# Fitting a minibinder to a phage repressor-like protein

A tryptophan sits in the loop at the very end of our target, a bacteriophage CI repressor-like protein from Burkholderiales. It marks one edge of a largely helical site where oily side chains mingle with charged ones. Facing it is an 88-residue minibinder with two helices at the interface.

Here is the target, possibly one domain of the full protein: MYFDVLENLTAEDRRRLAEHGVPSSRISEWRSANRLPTRSQALALATVKNLDFGVLERELTILEMKKDSEKNAGFQHLMTRLKGAWQFS

And here is the starting binder: MKSKEEKLKELREKFKKLMEILKKSFNQLFGIFHSIFVLEELYKIAPSEEVKKEIEKLEEKKKGVKKFIFYLFNKMAEVLDEIDEVEQ

All the structures and binding effects we discuss are computed, not measured. A script chooses the mutations, always in the binder, and each mutant is built on and compared with the incumbent, the best design so far.

## The two ends of the site

We begin with L80->I, in the second helix, where the leucine rests against target R81. The swap is predicted to be neutral, so the incumbent stays. Isoleucine touches the same arginine, which suggests that either branching pattern will serve.

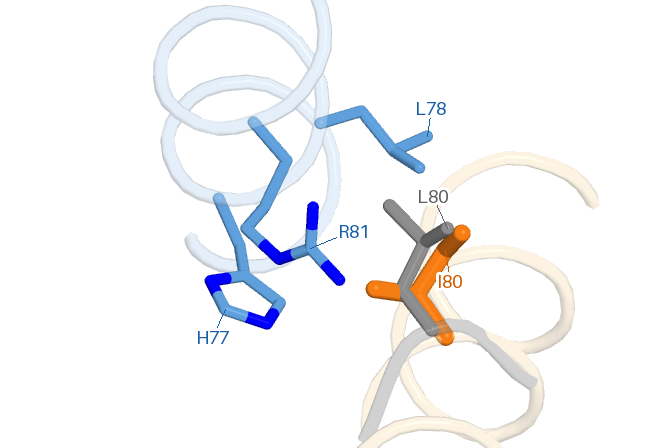
L80->I near target H77, L78 and R81, with the old side chain gray, the new one orange and target residues blue. The close-ups each come from a single predicted structure, whose polar contacts are dashed; the text follows the consensus of the predictions, so the two can differ.

Now take F37->S together with K66->V. F37, in the first helix, lies against target R39, S40 and F53, while K66, in the second, forms salt bridges to target E64 and D68 and touches M65. Computed binding goes down sharply, and the mutant has no reliable docked position. Losing an aromatic surface and a charge pairing at once is a plausible cause, though we cannot divide the blame.

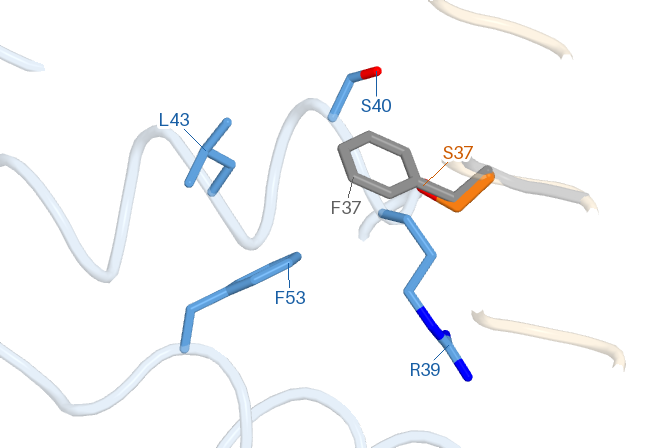
F37->S laid onto the earlier design's pose, with target R39, S40, L43 and F53.

E41->D shortens a first-helix side chain that hydrogen-bonds to target S40. This is predicted to be deleterious. The aspartate makes no lasting contact, and binder F26 loses its hold on target T61 and I62. The missing bond may not be the whole story: a charge held closer to the backbone could also unsettle the helix.

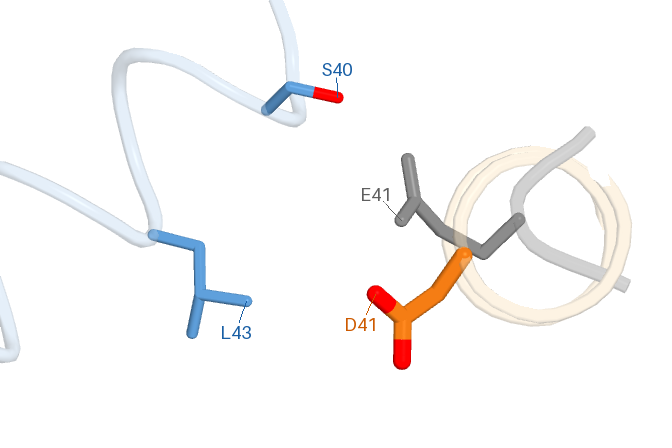
E41->D beside target S40 and L43.

With A77->Y, we enlarge a second-helix residue nestled against target G74 and H77. Computed binding goes down. Tyrosine gains a hydrogen bond to H77, but binder D81 loses its own, and binder F73 parts from target G74. The helices probably approach too closely here for a large ring.

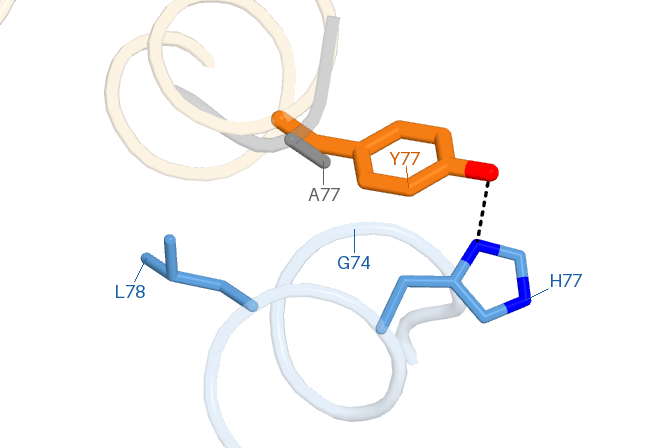
A77->Y with target G74, H77 and L78.

## Along the first helix

The next mutant pairs F26->L with E41->S. F26 touches target T61, I62 and F88, and E41 has its bond to target S40. Computed binding holds about level, and we keep the incumbent. Leucine touches target M65 instead, and serine makes no stable contact. So the glutamate's bond appears dispensable, at least in this combination.

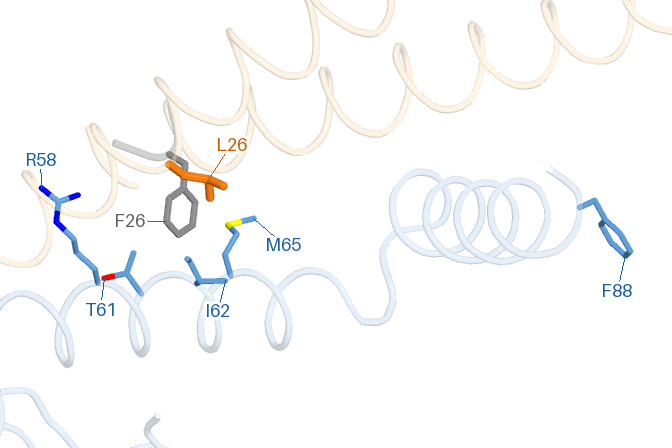
F26->L among target R58, T61, I62, M65 and F88.

What about L29->G, at a leucine lying across target T61 and M65? The prediction is that it is deleterious. Glycine keeps neither contact, and the salt bridge from binder K66 to target E64 disappears. A bare hydrophobic patch and a more flexible helix are both likely costs.

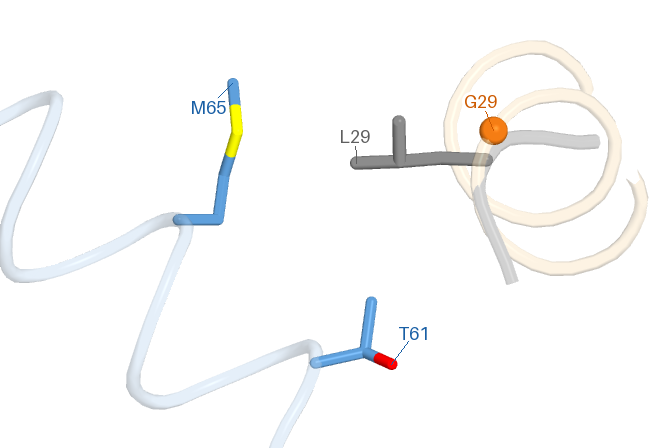
L29->G opposite target T61 and M65.

K23->E and F33->I arrive together. K23 only grazes target F88, whereas F33 presses against target R39, T61 and E64. Computed binding goes up, and this mutant becomes the incumbent. Glutamate just brushes target S89, and isoleucine only skims the ring's former partners. These thinner contacts do not explain the gain, and neither mutation can claim it alone.

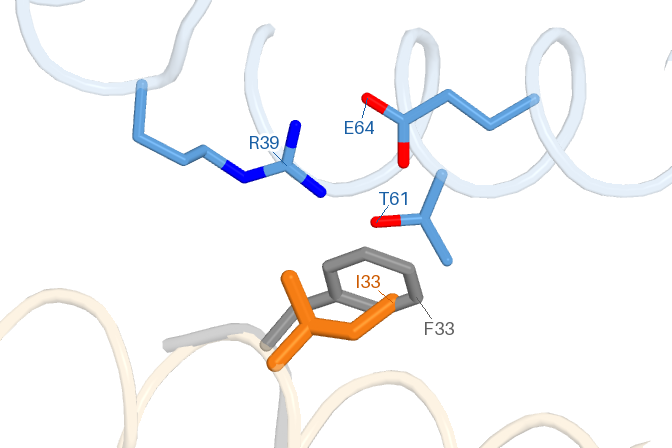
F33->I with target R39, T61 and E64.

On that background we try L22->M with E41->D. L22 meets target W86, our tryptophan, as well as F88, and E41 still bonds to target S40. The pair is predicted to be deleterious. Methionine keeps only W86, and aspartate again finds no partner. Since E41->D already lowers computed binding by itself, the methionine need not be at fault.

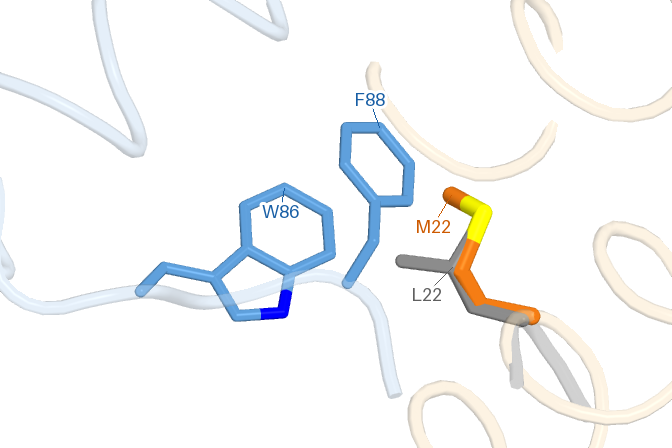
L22->M beside target W86 and F88.

## The second helix and the target's central methionine

E82->K reverses a charge at a second-helix position with no regular target contact. It comes out neutral in the prediction and is set aside. Lysine is equally detached, so the target presumably feels little of either charge.

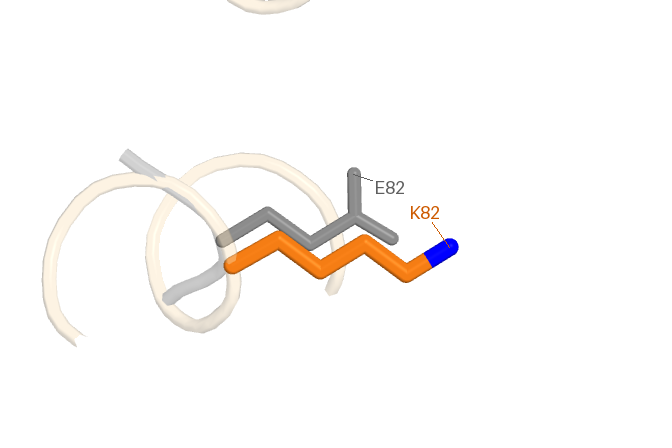
E82->K, with no target residue near enough to draw.

Back on the first helix, L29->Y replaces a leucine that now touches only target M65. The change is predicted to be beneficial, giving us a new incumbent. Tyrosine spans target T61 and M65, while binder K66 and F70 give up their contacts with that methionine. Together with the glycine result, this suggests that the patch rewards a broad covering side chain.

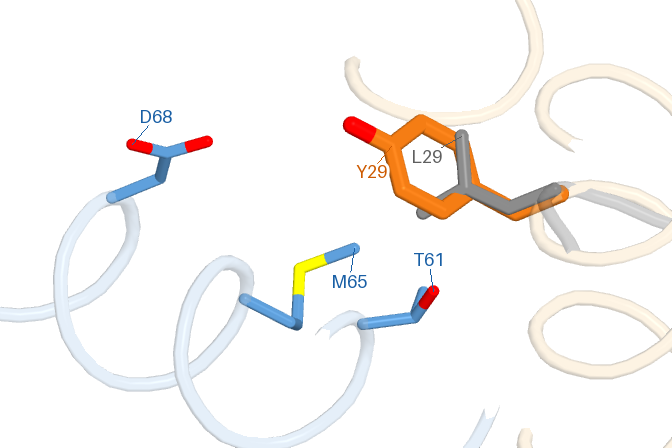
L29->Y with target T61, M65 and D68.

Consider F73->V. This second-helix phenylalanine sits among target N72, G74, F75, L78 and F88. Computed binding goes down steeply, and no convincing bound arrangement emerges. Valine is probably too short to fill the space, and being branched near the backbone, it also suits a helix less well.

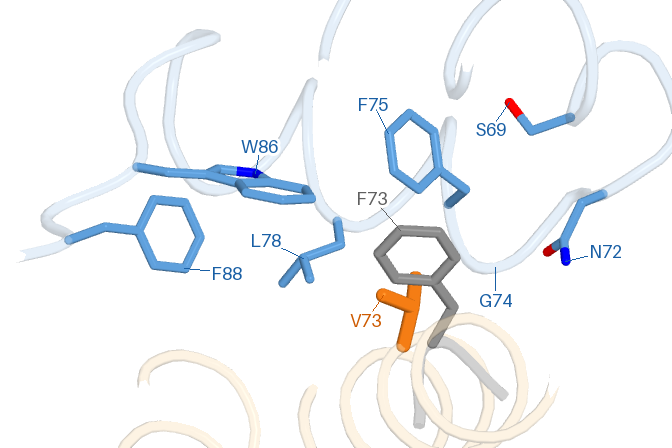
F73->V amid target S69, N72, G74, F75, L78, W86 and F88.

V65->L lengthens a second-helix residue that has no persistent contact with the target. Computed binding is essentially unchanged, as is the incumbent. Leucine does not engage the target either, so the extra carbon seems to offer the interface nothing.

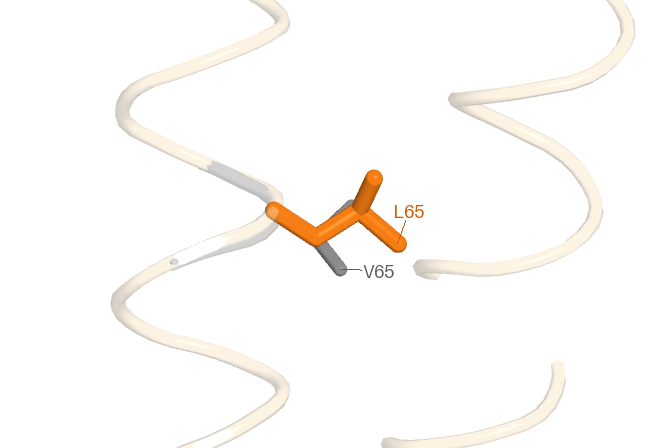
V65->L, with no target residue in drawing range.

## Around the target's tryptophan and L78

Two methionines change in one mutant, M19->I and M76->L. M19, in the first helix, touches target W86, and M76, in the second, touches target L78. Computed binding goes up, so both mutations pass into the incumbent. Each new residue keeps its partner, and binder E23 now lies against W86 and hydrogen-bonds to it. Less flexible side chains may settle this region, but we have no mutant separating the two.

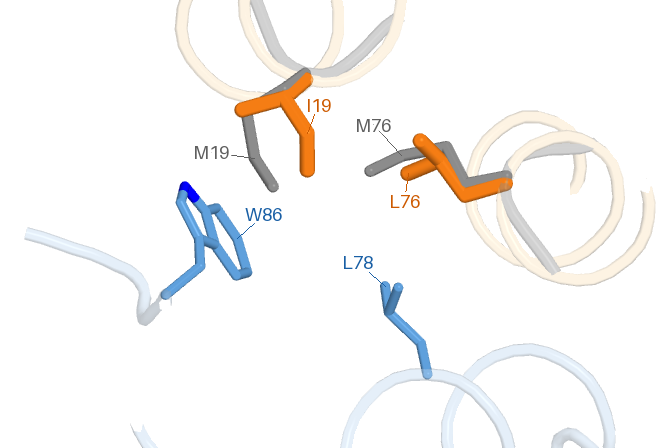
M76->L and M19->I with target L78 and W86.

## Where polar and aromatic residues meet

I33->H comes with N74->H. I33 lightly touches target R39, E57 and T61, and binder N74 hydrogen-bonds to the backbone of target G74. The combination is predicted to be strongly deleterious. H33 gains hydrogen bonds to R39 and T61, but H74 scarcely reaches the glycine, binder E23 lets go of target W86, and binder K62 ends up near the like-charged R39. The new bonds apparently cannot pay for the disruption, whichever histidine causes it.

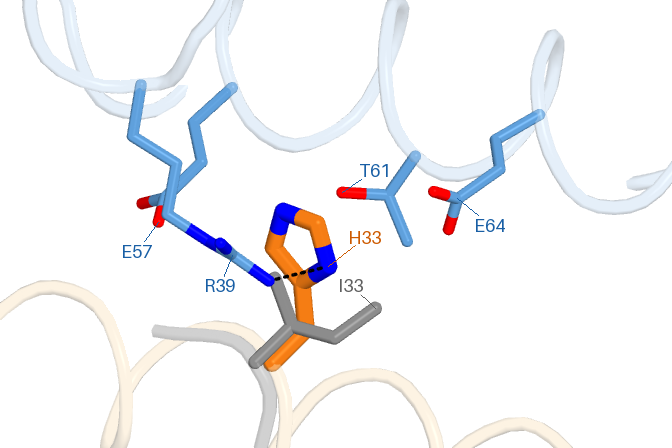
I33->H with target R39, E57, T61 and E64.

Next come E41->K and F73->Y. E41 bonds to target S40, and F73 now contacts target S69, N72, G74, F75 and F88. Here computed binding goes down a long way. Lysine merely brushes target L43. Tyrosine hydrogen-bonds to S69 and keeps F75, but loses the other three partners. Its hydroxyl may displace the ring, or the lysine may be unwelcome near target R39, or both.

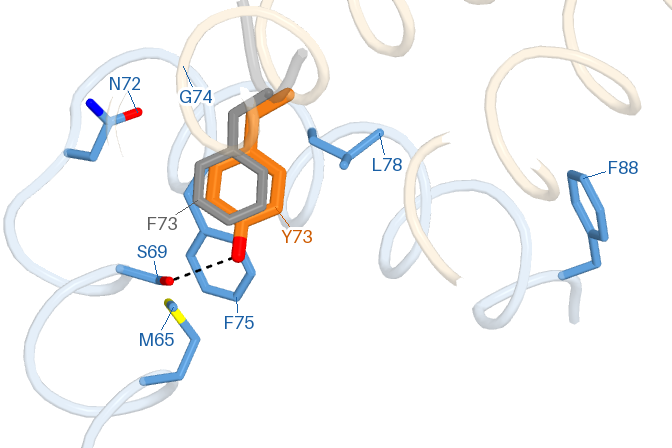
F73->Y among target M65, S69, N72, G74, F75, L78 and F88.

Then we have F37->W with D81->F. F37 rests on target R39 and F53, and D81 hydrogen-bonds to target H77. The prediction is severely deleterious, with no trustworthy placement of the binder. Tryptophan may crowd its site, and phenylalanine cannot replace the aspartate's hydrogen bond, so either could be responsible.

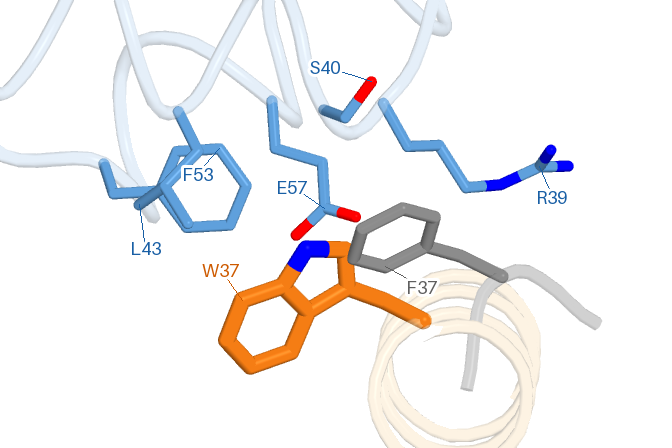
F37->W with target R39, S40, L43, F53 and E57.

## What the target wants

The best design overall carries M19->I, K23->E, L29->Y, F33->I and M76->L. Its computed binding is far above that of the start, and its interface is predicted with confidence.

Its sequence is: MKSKEEKLKELREKFKKLIEILEKSFNQYFGIIHSIFVLEELYKIAPSEEVKKEIEKLEEKKKGVKKFIFYLFNKLAEVLDEIDEVEQ

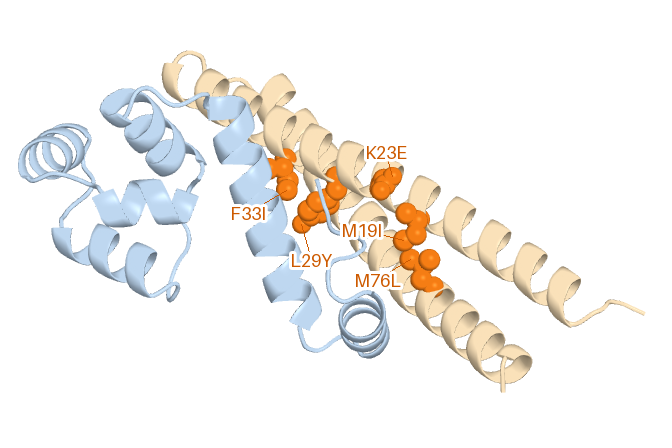
The whole final complex, with the target pale blue, the binder pale orange and the changed side chains as orange spheres.

The predictions favor a long hydrophobic face. Binder F73 fits beside target F75 and F88, Y29 covers target T61 and M65, and F37 meets target R39 and F53, with F26 and F30 lying along the target's central helix. Aliphatic residues suit the remaining oily patches: I19 and L22 against target W86, and L76 and L80 against target L78. Position 77 seems best kept small, and a modest isoleucine suffices at 33.

Polar contacts border that face in the model. Binder E23, N27, H34, E41 and D81 hydrogen-bond to target W86, R58, E57, S40 and H77 respectively, and N74 reaches the target's backbone. Binder K66 and D84 form salt bridges with target D68 and R81. Most of these are never tested singly.

The predictions argue against glycine at binder position 29, aspartate at 41, valine at 73 and tyrosine at 77. More tentatively, since the evidence comes from paired mutations, they discourage resizing F37 or adding a hydroxyl to F73. Above all, they favor a snug fit, and an extra hydrogen bond seems a poor trade when it disturbs the contacts around it.